Client: The surface this nanobody covers is a patch of helices and loops on a Fic/DOC family protein from Rhodococcus, with both charged and nonpolar side chains.

The target sequence is: MDGHFDVAHLQAIHRHLLGDLYEWAGEIRTIDTAPGDLGILHDPPAAIPAELDRVFADINSGVYVNHHSHEAFVQDLAGHWGDLTRVHPFVDGNSRTQRVFFDQLARDVGWAIEWRELSVDAVQAACNFAYVDGGTLLADLLRPRSNPSLKFPRTPSLPHPVAGP

The starting nanobody is: EVQLVESGGGVVQPGGSLRLSCAASGFEFKFRYMSWVRQAPGKGPEWVSSIGRSGINTLYADSVKGRFTISRDNSKNTLYLQMNSLRPEDTALYYCARDLRISGTWYNDVSSQGTLVTVSS

Co-folded model of the target and the binder:
């Protein structure tokens, strides 16, 4: 799946994964959804476009290409993963779509995530905690389960690194 | 222990400038949206500005747009507010806060003690 790691890229993944199952694949939800029985809701549908613009501006700010340390990668990915979990842009299929998106992003910037070693229940708990810890627990899960990738670096179509101030 | 410690307040003439700093400790600063809030004497808290994780996403109250600039340095765990063209109505206790967003609503879950900014001739 090609893309610029933007909202359209996320929607294209959802459409690809879920298009045979749902006519609404790739469409941003218009109804409220909730992260299970926590007594709270995901972001309201009216806020989703603006929140996605903000999250993807952060993703494309250069944080993944400047200072390629393992710890910086883990922290940035966990934070953005937690943000998208809160926003929850689709009616269903958000978790699969996010895993594909972040796997592609990680590989593009030189990291491989060991998805087989990430417990579904542990990831769900970490995502719930991201509402209050900002992604700290999720980063802890990812740190031992992400390693340098042997895949080629990102394509020329990705944003160039922005030098710091 | 989660702490936010601000500095940089003081007395300044109208049209002057001040730069506030907020040092964070006890949590992963780069994960968190941060805000500046002010409270004028006898009034309730007023949101001033917020900034996202990387510093690229900034928001300002209309009353300060074009005069104030929020920024952050994640390598130093420090939040800043550059206040230019100060006016008497900017006189307030200024504090920094760590933000939560739940179900579309913003909350300040940790706040600093505050630093007084007085704008008077």

How should I read the comparisons?

Consultant: All structures and outcomes here are model predictions, untested by experiment. Each candidate is compared with the parent sequence, meaning the best design so far. Numbering runs sequentially along each chain, not by an antibody scheme.

Client: The first candidate has K30R and R101T. Binder K30 lies against target Q75 and pairs with D76, while binder R101 forms salt bridges with target D43 and E51, close to R86. What happens?

Consultant: The calculation strongly disfavors it, and no reliable pose emerges. Threonine cannot replace those two salt bridges, a plausible cost, though either mutation could be responsible.

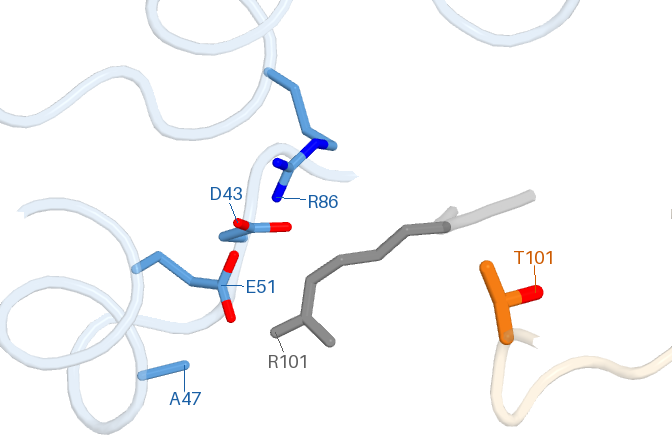
R101T, overlaid on the parent's pose, with the old side chain gray, the new one orange and target D43, A47, E51 and R86 blue. The close-ups each come from a single predicted structure, whose polar contacts are dashed; the text counts only contacts that most of the models share.

Client: What about N57D? Binder N57 rests on target R54 and hydrogen bonds to its backbone and to D58.

Consultant: It is predicted to bind far worse, with no dependable placement. Aspartate has a similar shape, but it probably fails by removing a hydrogen bond donor and putting negative charge beside target D58.

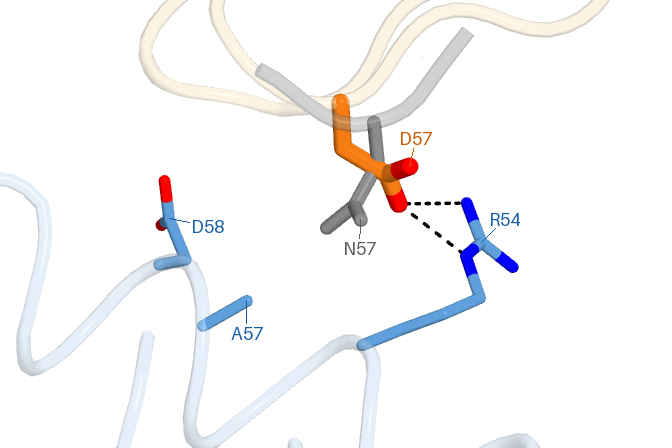
N57D beside target R54, A57 and D58.

Client: And E28N? Binder E28 only grazes target Q75 and T136.

Consultant: This mutation is predicted to boost binding, so it enters the parent sequence. N28 just brushes T136, and the contacts do not explain the gain.

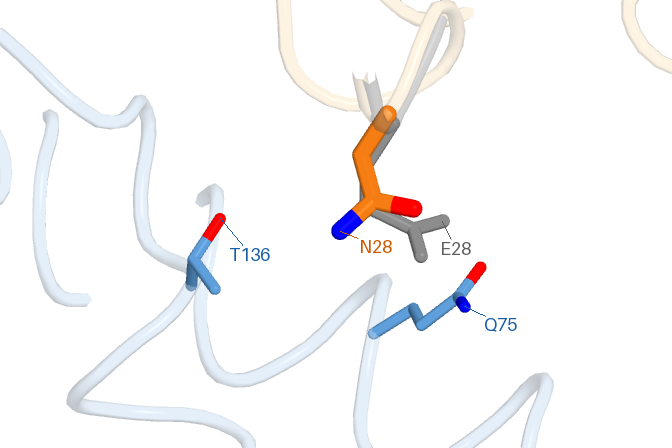
E28N near target Q75 and T136.

Client: Take R53G with N57S. Binder R53 hydrogen bonds to the target backbone at G79 and G134 and pairs with D83; binder N57 holds the backbone of target R54.

Consultant: The pair is computed to be highly unfavorable, and the binding mode is uncertain. Glycine removes the whole arginine side chain, and serine may be too short to reach R54, so two anchors could be lost together.

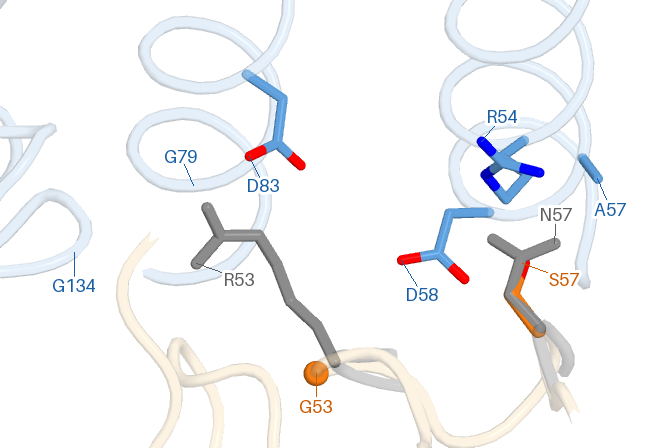
R53G and N57S, overlaid on the parent's pose, with target R54, A57, D58, G79, D83 and G134.

Client: How does K30R fare with L100W? Binder K30 has its salt bridge to target D76, and L100 sits against target V132.

Consultant: Predicted binding is much worse. R30 keeps the bridge and lies against Q75 and D76, whereas W100 leaves V132 and only skims target Y131. The indole may be too bulky here, although its effect is not isolated.

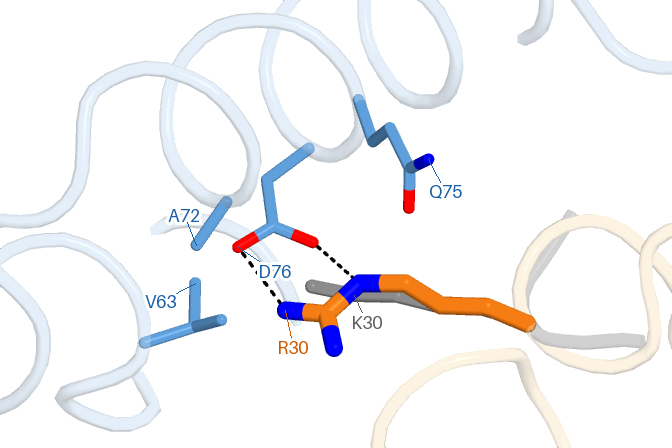
K30R among target V63, A72, Q75 and D76.

Client: Consider S103Y and G104K. Binder S103 hydrogen bonds to the backbone of target L41, and G104 lightly touches target D43 and P44.

Consultant: They are predicted to diminish binding sharply, leaving no convincing pose. Two large side chains may crowd a stretch that runs close to the target's loop, even with D43 nearby to attract lysine.

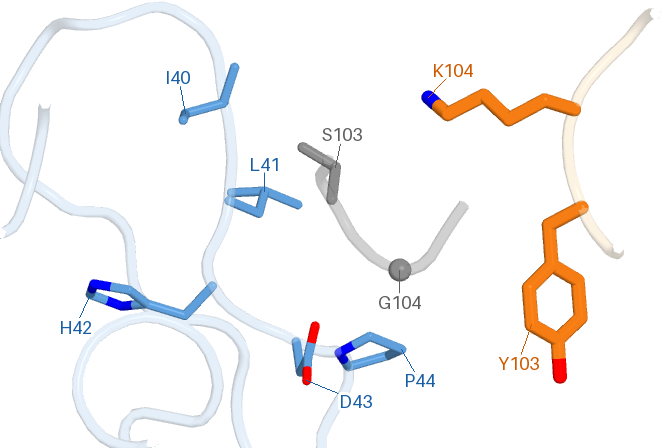
S103Y and G104K, overlaid on the parent's pose, along target I40, L41, H42, D43 and P44.

Client: What does S54D do? Binder S54 hydrogen bonds to target D58.

Consultant: It is heavily disfavored by the calculation, which cannot place it reliably. A hydroxyl can donate a hydrogen bond to D58, while a second carboxylate would probably repel it.

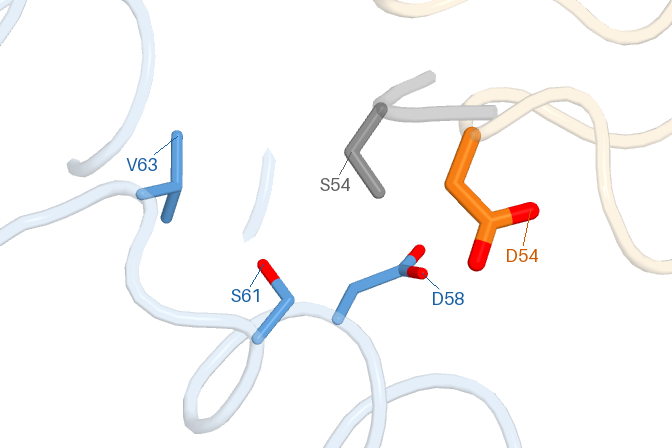
S54D with target D58, S61 and V63.

Client: Suppose I56L comes with R101L. Binder I56 lies on target D58 and S61, and R101 bridges target D43 and E51 while touching R86.

Consultant: That candidate is predicted to bind far worse and has no trustworthy pose. Both candidates lacking R101 fare badly, suggesting that its salt bridges outweigh repulsion from R86, but each carries a second mutation.

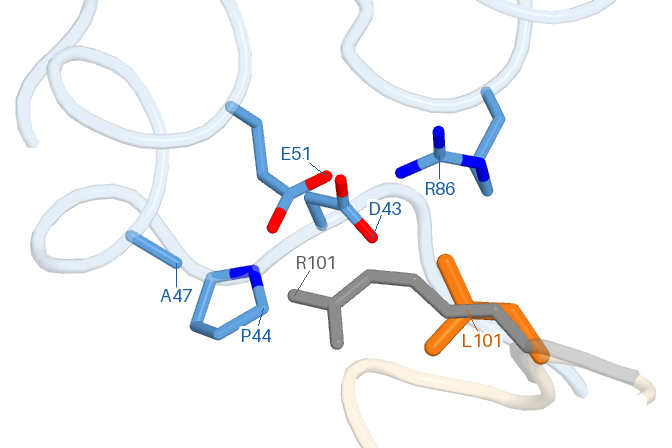
R101L, overlaid on the parent's pose, with target D43, P44, A47, E51 and R86.

Client: And I56L with N57G? That changes the binder's contact with target D58 and S61, along with the residue bonded to target R54.

Consultant: The combination is computed to be very unfavorable. L56 retains only S61, and G57 loses the R54 bond, making just glancing contacts. Binder Y33 now rests on R54, but binder R32 and L100 both release target V132. Such distant losses suggest that the nanobody shifts.

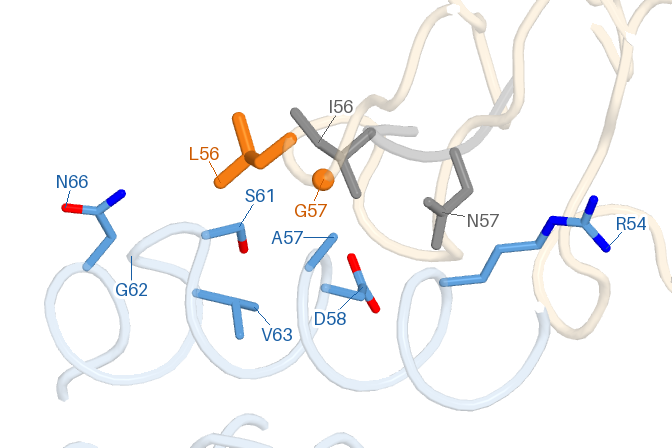
I56L and N57G with target R54, A57, D58, S61, G62, V63 and N66.

Client: What about I56V with L100I? Binder I56 meets target D58 and S61, and L100 meets target V132.

Consultant: The calculation favors this candidate, and both mutations join E28N in the parent sequence. V56 nestles against target A57 and S61, while I100 only brushes Y131 and V132. A smaller, beta-branched side chain may fit that helix better, but neither mutation can be credited alone.

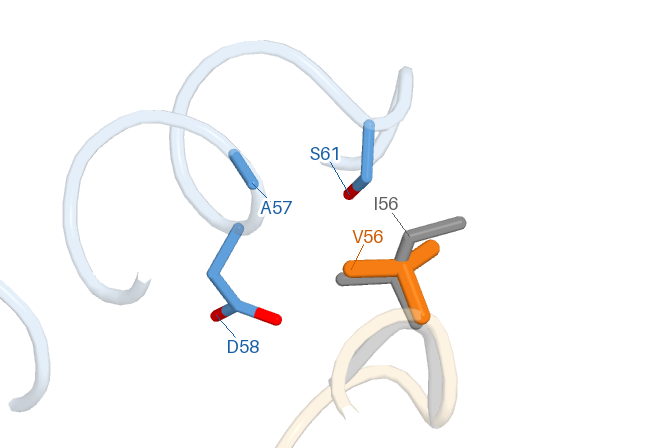
I56V against target A57, D58 and S61.

Client: How about N57V and G104W? Binder N57 still bonds to the backbone of target R54, and G104 skims target D43 and P44.

Consultant: Together they are predicted to diminish binding greatly, and no clear pose results. Valine has no side-chain hydrogen bond to offer, and tryptophan may crowd the loop. Either could account for the drop.

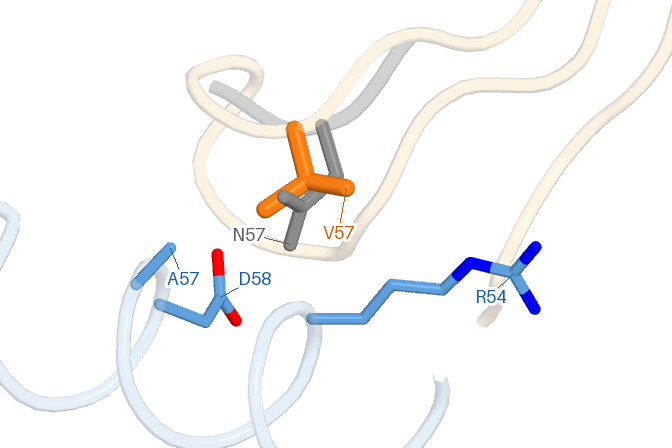
N57V beside target R54, A57 and D58.

Client: And S103W alone, replacing the binder serine that bonds to the backbone of target L41?

Consultant: It is predicted to bind much worse. W103 lies against target I40 and L41, but the hydrogen bond is gone. Binder I102 also loses I40, Y33 stops packing against target D83, and S54 loses a backbone bond to target D58. The ring seems to gain local contact by displacing other parts of the binder.

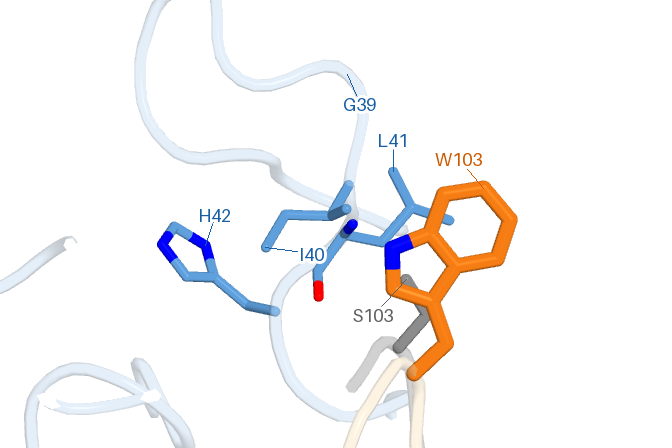
S103W along target G39, I40, L41 and H42.

Client: Take F31Y with R32F. Binder F31 covers target Q75, A78, G79 and G134 through T136. Binder R32 bonds to the backbone of target V132 and leans on D133.

Consultant: This candidate is disfavored by the calculation. Y31 loses A78 and G79, and F32 rests on D133 and G134 without the backbone bond. Binder Y33 also loses its contacts with target D83, and I102 loses target Y131. Perhaps the added hydroxyl fits poorly where F31 approaches the helix.

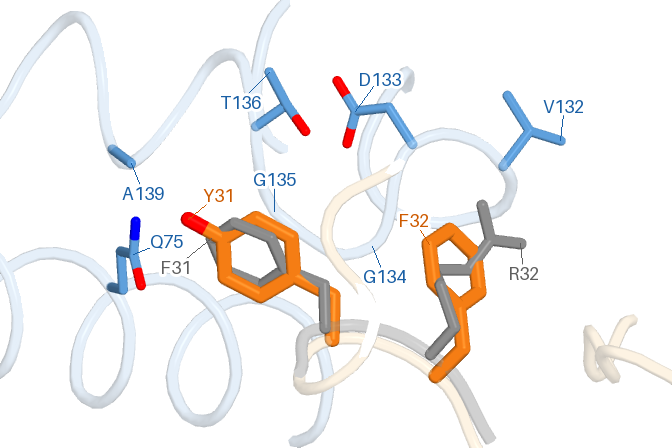
F31Y and R32F with target Q75, V132, D133, G134, G135, T136 and A139.

Client: What if R32F comes with N28T? Binder N28 scarcely reaches target Q75, and R32 has those same V132 and D133 contacts.

Consultant: This pair is computed to be favorable, and both mutations are kept. T28 remains marginal, F32 again lies on D133 and G134, and the same Y33 and I102 contacts disappear. That points to F31Y as the previous candidate's liability, though N28T could instead supply the benefit. The contacts leave the gain unexplained.

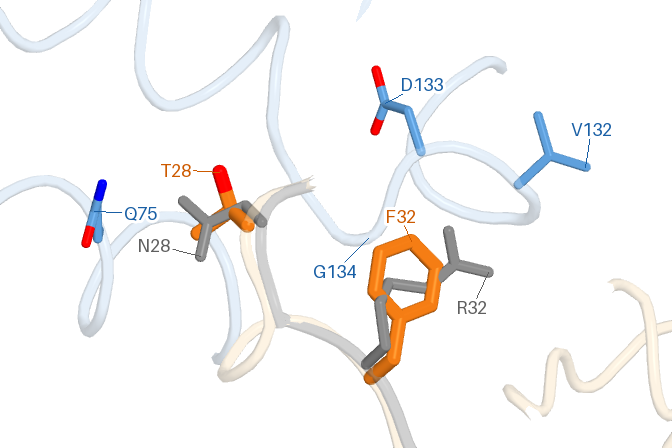
R32F and N28T with target Q75, V132, D133 and G134.

Client: And V56L with G104A? Binder V56 touches target A57 and S61, and G104 grazes target D43 and P44.

Consultant: The calculation strongly disfavors them. L56 keeps only S61. A104 gains a backbone hydrogen bond to D43 and rests on P44, but binder R101 loses its salt bridge and packing with D43. That exchange may be costly, as may leucine, which appears at 56 only in disfavored candidates.

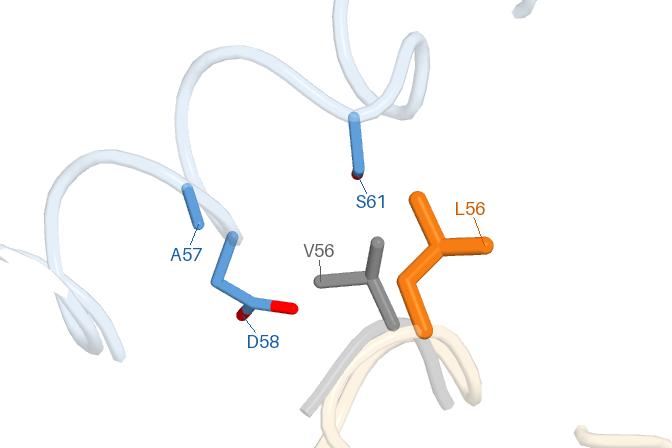
V56L against target A57, D58 and S61.

Client: Which design comes out best overall?

Consultant: The one with E28T, R32F, I56V and L100I relative to the start. It is predicted to bind far better than the starting nanobody, with a confidently modelled interface.

Its sequence is: EVQLVESGGGVVQPGGSLRLSCAASGFTFKFFYMSWVRQAPGKGPEWVSSIGRSGVNTLYADSVKGRFTISRDNSKNTLYLQMNSLRPEDTALYYCARDIRISGTWYNDVSSQGTLVTVSS

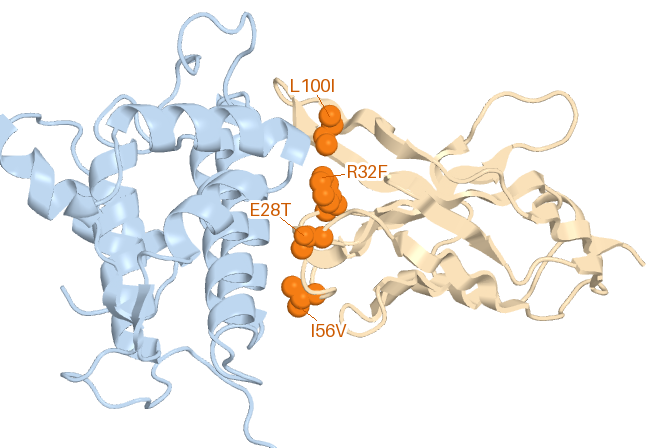
The whole final complex, with the target pale blue, the binder pale orange and side chains that differ from the start as orange spheres.

Client: So what does this target want from a binder?

Consultant: The predictions favor positive side chains facing its acidic residues: binder K30 at target D76, R53 at D83, and R101 between D43 and E51. They also favor small, neutral hydrogen bonders, with binder S54 at target D58, N57 at the backbone of R54 and S103 at the backbone of L41. Those three have the clearest support, from single mutations.

Nonpolar contacts complete the modelled interface: binder F31 across target Q75, G79 and G134 through T136, F32 on D133 and G134, V56 on A57 and S61, I100 on V132, and I102 on I40. At the rim, a neutral polar residue is preferred to glutamate at binder position 28.

The predictions argue against acidic residues near target D58 and large aromatics at binder position 103. On the weaker evidence of paired mutations, they also discourage removing binder R53 or R101, enlarging G104, or placing arginine at 30, tyrosine at 31, leucine at 56 or tryptophan at 100.